Scientist: The target is an RCK N-terminal domain-containing protein from Cyanophyceae: MAKLHQVNSSDKLLRWLHPGQFDWDEKRPTSAAFKDDEMSVDILCLTTIEESYDRAKKIGKNAVVSIPAELVIEKGLEVKHDPVDGNDAHAVILGKKTKSIAKFLATNCEVEIYPSKDEPS

The starting nanobody, numbered sequentially rather than by an antibody scheme, is: QLQLVESGGGLVQAGGSLRLSCTASGSTNAMGWFRQGPGKEREFVASISWSGDSAYYVDSVKGRFTISRDNAKNTLYLQMNSLKSEDTAVYYCAAGKNFDVLGRIHWGKGTRVTVSS

Here is the predicted structure of the unmutated complex.
């Protein structure tokens, strides 16, 4: 039986993007990527970016960004480790993501894997 | 219990068109289509937000397939044009909050599409 990870401010969280959730002009996710009430992320220290991306592709996601857990916690949101079949790194960010919170997260994440496209970057 | 019932599958010649439908027994959030070809794993095809404003497609169907929904009828559609033999599969209707966890997706029983040359 695996013990649940206690997410803390030093953790990084991986968020998967749908193809339409990336703003090529700003080179970052749109705020729509961060508005789910139970928002799924992967805890980076329990996986790799490559393994997380391989899982994301199976459900049609095409990009991965990372978010410092510190920023999520500073906005009053809770991060809870929530292992599921086939993804021991799965966690949920709980709490209402207001428009302001979603934009803050979208602006302060780092792109780990960019979406593919034919256009110049 | 949410139930999803697909219809509209059948046999069609390459280059032809089909329209799949999926009726949900109640309100849903995101909806989408997955497919499973012979000897292959189930793969994502398309998804659409509740409002219909956001639609996403796997690259292999982009420009040929159109996903849409009619929330008054709790019905999801997939218009499939310019069909290829590679599109042969059982097509599954899917519903969930956002498709982030496969085990939390509600699935229909599927409708078979066969594309002949």
């Amino acid at each position: 039986m695996a013990k649940l990870h206690q997410v803390n401010s030093s953790d990084k969280l991986l968020r998967w993007l749908h193809p339409g959730q990336f703003d090529w002009d700003e080179k970052r996710p749109t705020s729509a990527a961060f508005k789910d009430d139970e928002m799924s992320v992967d805890i980076l220290c329990l996986t790799t970016i490559e393994e997380s991306y391989d899982r994301a592709k199976k459900i049609g996601k095409n990009a991965v960004v990372s978010i410092p857990a510190e920023l999520v916690i500073e906005k009053g949101l809770e991060v809870k480790h929530d292992p599921v079949d086939g993804n021991d790194a799965h966690a949920v960010i709980l709490g209402k993501k207001t428009k302001s919170i979603a934009k803050f997260l979208a602006t302060n994440c780092e792109v780990e894997i960019y979406p593919s496209k034919d256009e110049p970057s | 219990q949410l139930q999803l019932v697909e219809s509209g599958g059948g046999l069609v010649q390459a280059g032809g068109s089909l329209r799949l439908s999926c009726t949900a027994s109640g309100s849903t959030n995101a909806m989408g289509w997955f497919r499973q070809g012979p000897g292959k794993e189930r793969e994502f095809v398309a998804s659409i937000s509740w409002s219909g404003d956001s639609a996403y497609y796997v690259d292999s169907v982009k420009g040929r397939f159109t996903i849409s929904r009619d929330n008054a009828k709790n019905t999801l559609y997939l218009q499939m044009n310019s069909l290829k033999s590679e599109d042969t599969a059982v097509y599954y209707c899917a519903a969930g909050k956002n498709f982030d966890v496969l085990g939390r997706i509600h699935w229909g029983k599927g409708t078979r599409v066969t594309v002949s040359s």

Colleague: All structures and outcomes here are computed predictions, not measurements.

Scientist: What happens in round 1, when the binder changes S to D at position 54 and F to L at position 99?

Colleague: The pair gives a predicted gain and becomes the parent sequence, on which further mutations are made. Binder D54 grazes target A32, where serine had no stable contact. Position 99 only brushes target I59 with either side chain. These faint contacts don't explain the gain, and neither mutation can be credited alone.

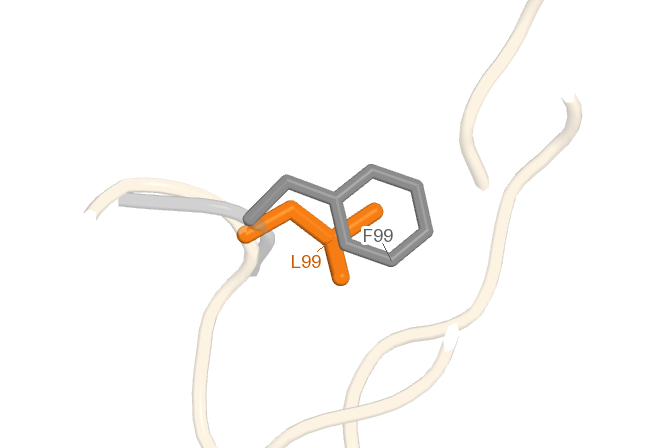
F to L at binder position 99, with the old side chain gray and the new one orange; target residues, blue in close-ups, are too distant to appear. Here and below, any dashes link polar atoms that lie close in one sampled model; the description keeps to bonds found in a majority of the models.

Scientist: Round 2 makes S to N at position 49 and G to A at position 103. How does that compare?

Colleague: It scores above the parent sequence, so both are kept. Position 49 has no lasting target contact before or after, while the new methyl group at 103 brings a light touch with target D85. Elsewhere, binder D54 gains a salt bridge to target K35, and binder Y56 leaves target G20. The added contacts may help, as may alanine's more restricted backbone.

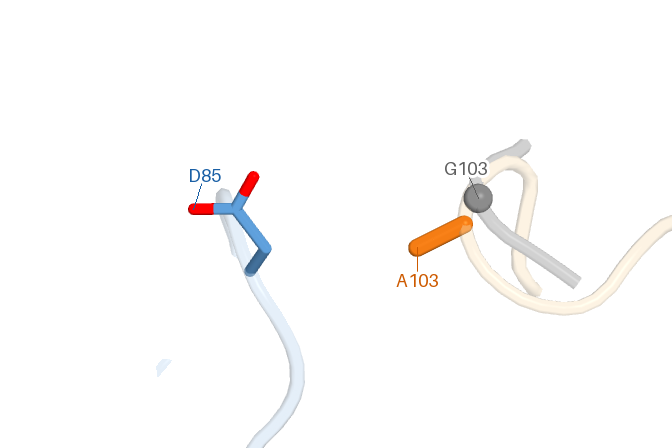
G to A at binder position 103, with target D85.

Scientist: And round 3, with L to V at position 102 and A to R at position 103?

Colleague: That is a predicted loss, and the parent sequence stays. Binder R103 lies against target D85 and forms a salt bridge with it, but the shorter V102 hardly reaches target I59, which leucine packed against. The weakened hydrophobic contact may outweigh the new charge pair, although arginine could carry its own cost.

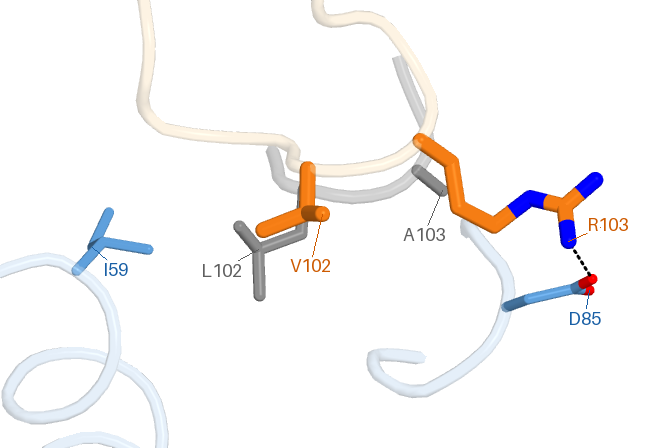
L to V at binder position 102 and A to R at position 103, with target I59 and D85.

Scientist: What about L to R at position 102 in round 4?

Colleague: It scores below the parent sequence and is dropped. Leucine's packing on target I59 gives way to glancing contacts with target K58 and I59. Binder F44 also loses target H18, and binder D54 loses its bridge to target K35. A positive side chain probably fits poorly beside an isoleucine and a lysine.

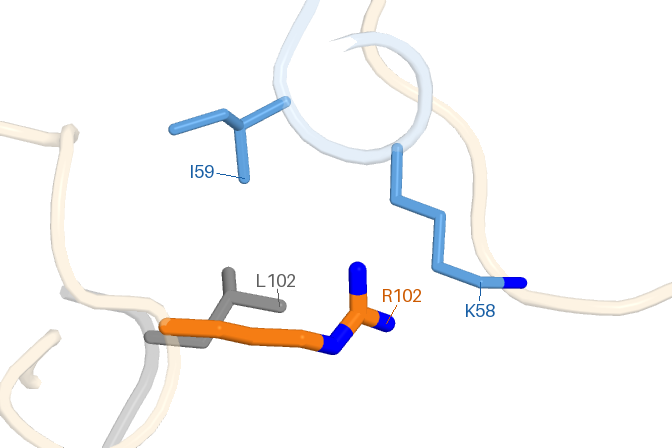
L to R at binder position 102, with target K58 and I59.

Scientist: Round 5 combines Y to Q at position 56 with A to S at position 103. What follows?

Colleague: A predicted loss, so neither is kept. Binder Y56 rests against target H18 and Q21 and hydrogen-bonds to Q21, whereas glutamine retains only the Q21 packing. Serine gives up the light touch on target D85, and the bridge from binder D54 to target K35 disappears. Removing the broad aromatic ring is a plausible cause, but this pair doesn't isolate it.

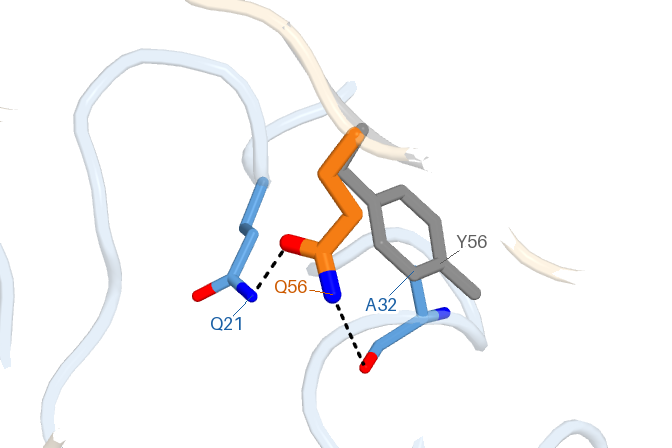
Y to Q at binder position 56, with target Q21 and A32 and the old binder superimposed on the new pose.

Scientist: How does round 6 fare, with L to E at position 99 and V to L at position 101?

Colleague: It scores below the parent sequence and is set aside. Position 99 trades a faint contact with target I59 for a backbone hydrogen bond to target D36, but puts two negative charges close together. Binder L101 loses valine's seat on target V84 and H90. The pose shifts: binder E41 pairs with target K58 and binder L102 meets target W16, while binder F44 and Y56 lose target H18 and Q21, respectively. Repulsion, extra bulk or both could be responsible.

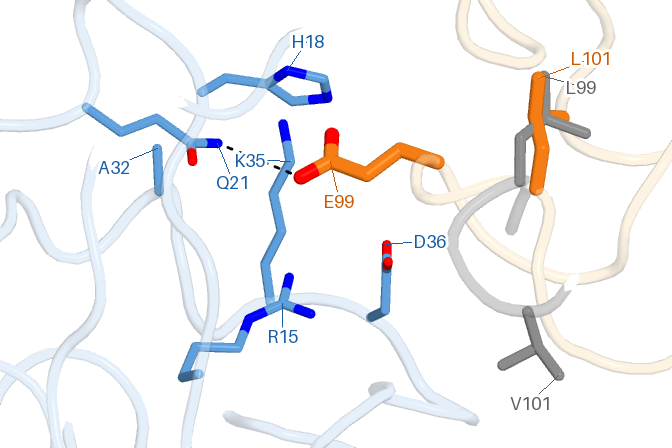
L to E at binder position 99 and V to L at position 101, with target R15, H18, Q21, A32, K35 and D36 and the old binder superimposed on the new pose.

Scientist: Round 7 brings S to H at position 47 and A to I at position 55. What is the result?

Colleague: A predicted gain, making this the parent sequence. Neither new side chain holds a target contact, though serine had brushed target H18. Binder D54 now hydrogen-bonds to H18 instead of pairing with target K35. Binder F44 loses H18, and binder Y56 loses its hydrogen bond to target Q21. With such a mixed exchange, any benefit looks indirect.

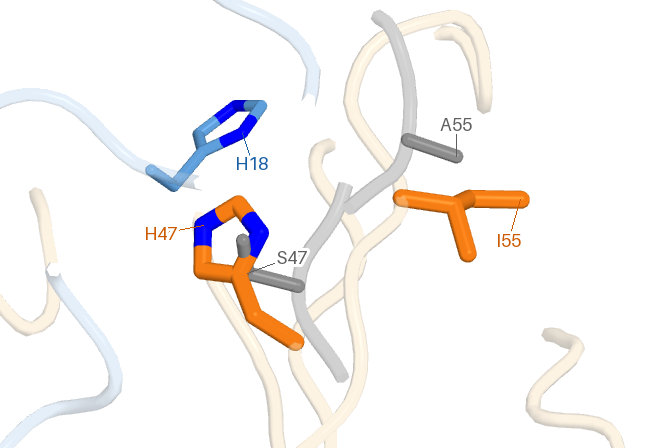
S to H at binder position 47 and A to I at position 55, with target H18.

Scientist: And N to T at position 98, in round 8?

Colleague: That scores above the parent sequence and is carried forward. Asparagine skimmed target E38 and S40, while threonine has no steady partner. However, binder Y56 gains a hydrogen bond to the backbone of target I59. Threonine's branched side chain may shape the loop so that the binder sits more favorably.

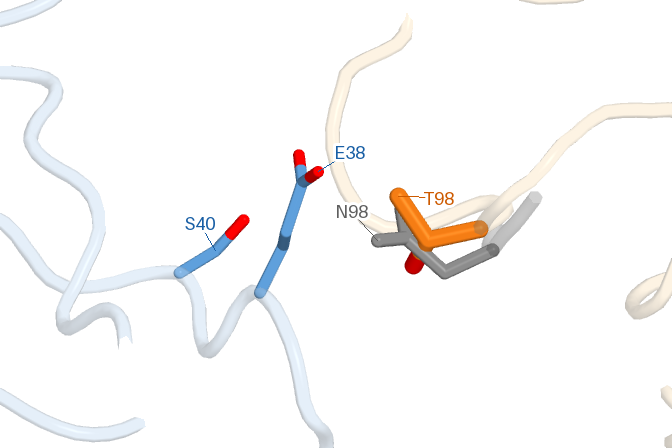
N to T at binder position 98, with target E38 and S40.

Scientist: What does round 9 give, with L to F at position 99 and R to V at position 104?

Colleague: A large predicted loss, and both are discarded. The variant cannot be placed reliably, so its contacts are unknown. In the parent sequence, L99 just reaches target I59 and R104 forms a salt bridge with target D82. Valine cannot make that bridge, and the starting design accommodated F99, so suspicion falls mainly on position 104.

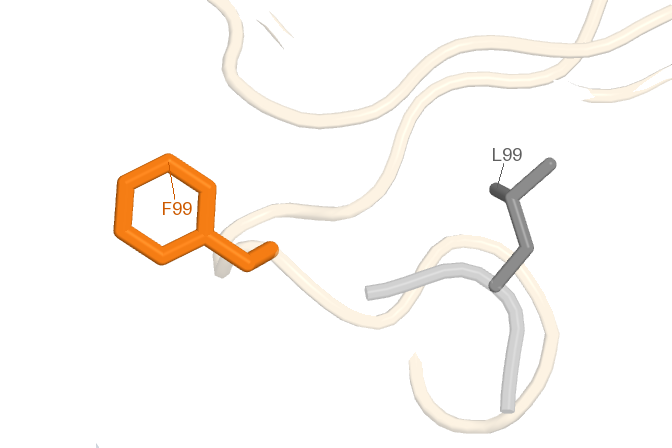
L to F at binder position 99, with the variant overlaid on the earlier pose and no target residue near enough to draw.

Scientist: Round 10 is A to K at position 103. Where does it land?

Colleague: Below the parent sequence, so alanine stays. Both residues pack against target D85, and lysine adds a salt bridge, as arginine did. Restraining a long side chain and stripping water from its charge may cost more than the bridge returns.

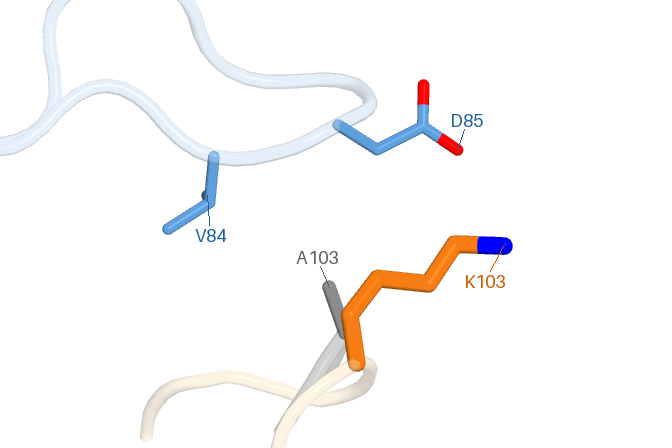
A to K at binder position 103, with target V84 and D85.

Scientist: What comes of Y to I at position 56 in round 11?

Colleague: It scores far below the parent sequence, which keeps tyrosine. Binder Y56 spans target H18, G60 and K61 and hydrogen-bonds to the backbone of target I59; isoleucine keeps only H18. Binder D100 and L102 also lose packing on target I59 and K58, respectively, although binder R104 gains target V84. Tyrosine's reach and hydroxyl group seem to tie this patch together.

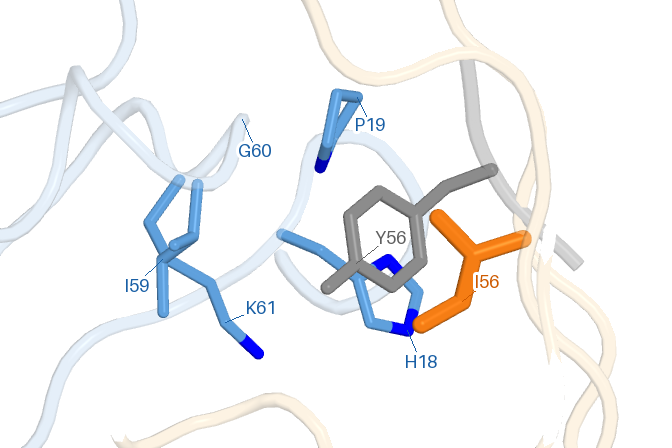
Y to I at binder position 56, with target H18, P19, I59, G60 and K61.

Scientist: In round 12, what about I to L at position 55 with R to F at position 104?

Colleague: The predicted loss is large, and neither carries forward. No trustworthy pose emerges. Binder I55 only grazed target H18, whereas replacing R104 again removes the positive partner of target D82. That points toward the salt bridge, though position 104 has not been changed alone.

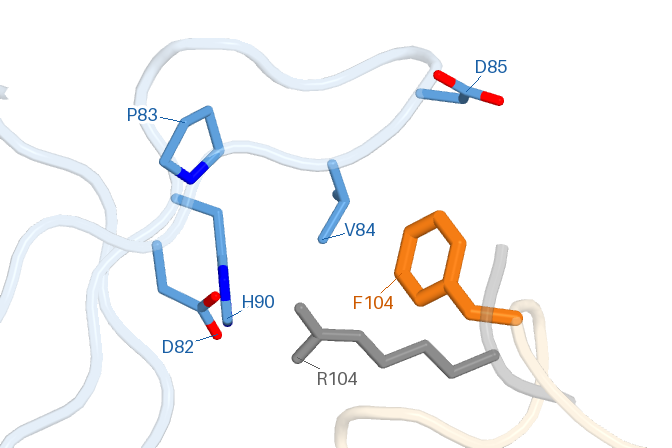
R to F at binder position 104, overlaid on the earlier pose, with target D82, P83, V84, D85 and H90.

Scientist: Round 13 has I to T at position 55 and V to F at position 101. How does it score?

Colleague: Far below the parent sequence, so it is dropped. Threonine still brushes target H18, and phenylalanine still sits on target V84 and H90. Binder Y56, D100 and R104 even add contacts with target P19, S40 and V84, respectively, while binder L102 loses target K58. The contacts don't account for so large a loss, though the bulky ring may strain the fit.

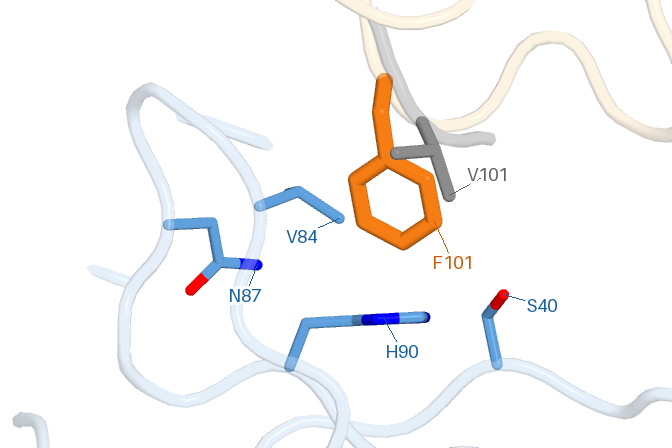
V to F at binder position 101, with target S40, V84, N87 and H90.

Scientist: And round 14, Y to R at position 56?

Colleague: This brings a large predicted loss, leaving the parent sequence unchanged. Arginine holds on to target H18 but loses G60, K61 and the hydrogen bond to I59, and binder D100 also comes away from I59. Length and hydrogen-bond donors apparently aren't enough. Taken with isoleucine and glutamine, this suggests the site favors a rigid ring with a well-placed hydroxyl.

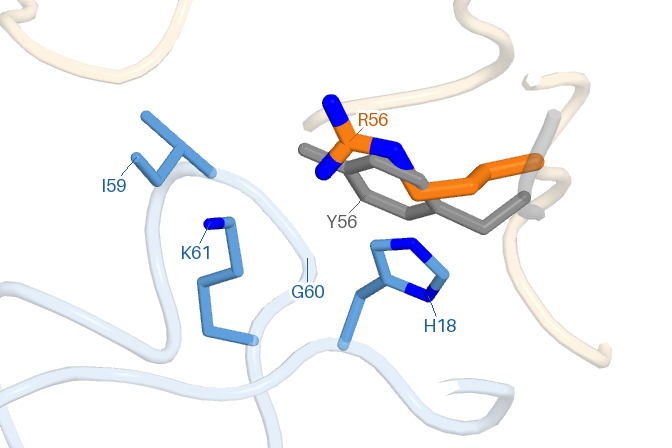
Y to R at binder position 56, with target H18, I59, G60 and K61.

Scientist: What happens with I to S at position 55 and D to P at position 100 in round 15?

Colleague: The variant scores far below the parent sequence and is not kept. Its placement is too uncertain to read. Binder I55 had only slight contact with target H18, but D100 bridged target R15 and K61 and packed on I59, despite the like charge of target D36 nearby. Proline removes the charge and constrains the backbone, making it the likelier cause, though position 55 may contribute.

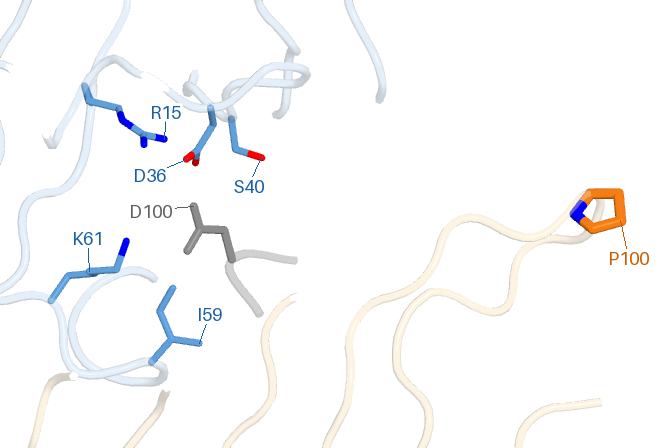
D to P at binder position 100, overlaid on the earlier pose, with target R15, D36, S40, I59 and K61.

Scientist: How about I to L at position 105 in round 16?

Colleague: It yields a predicted gain and becomes the parent sequence. Neither residue makes a persistent target contact, so the contacts offer no explanation.

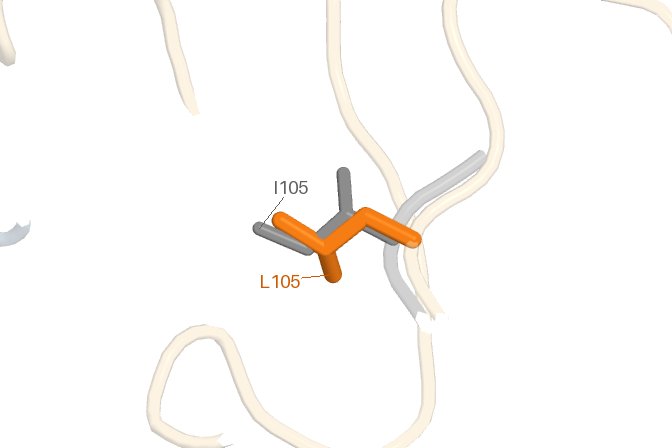
I to L at binder position 105, with no target residue near enough to draw.

Scientist: Which design is best overall?

Colleague: That one, which scores far above the start and has a confidently predicted interface. It carries H47, N49, D54, I55, T98, L99, A103 and L105: QLQLVESGGGLVQAGGSLRLSCTASGSTNAMGWFRQGPGKEREFVAHINWSGDDIYYVDSVKGRFTISRDNAKNTLYLQMNSLKSEDTAVYYCAAGKTLDVLARLHWGKGTRVTVSS

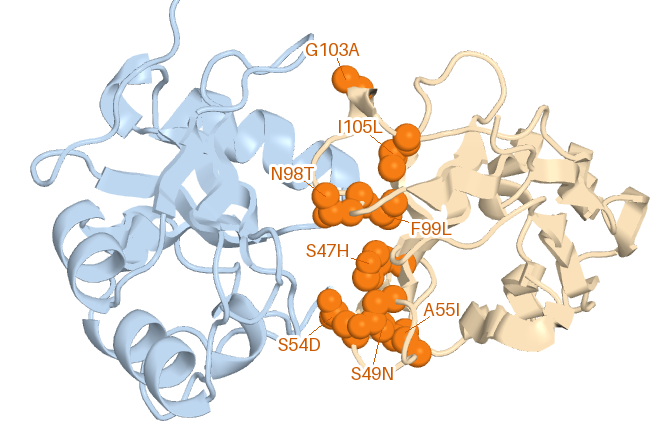
The final complex, with the target pale blue, the binder pale orange and side chains that differ from the start as orange spheres.

Scientist: So what does this target want from a binder?

Colleague: The predictions favor a loop with charges flanking compact hydrophobic residues. Binder D100 pairs with target R15 and K61, and binder R104 with target D82. Between them, V101 fits target V84 and H90, L102 covers target K58 and I59, and a small A103 rests on target D85. Outside the loop, binder Y56 has the clearest support, spanning target H18, G60 and K61 while bonding to the I59 backbone. Binder F44 adds packing on target I59 and G60, and binder D54 a hydrogen bond to target H18.

They disfavor replacing Y56 or putting long positive side chains at 102 or 103. Paired mutations also caution against enlarging V101, placing an acid at 99, or removing the charges at 100 and 104. The predicted gains come from preserving that core while varying positions that start with little or no target contact.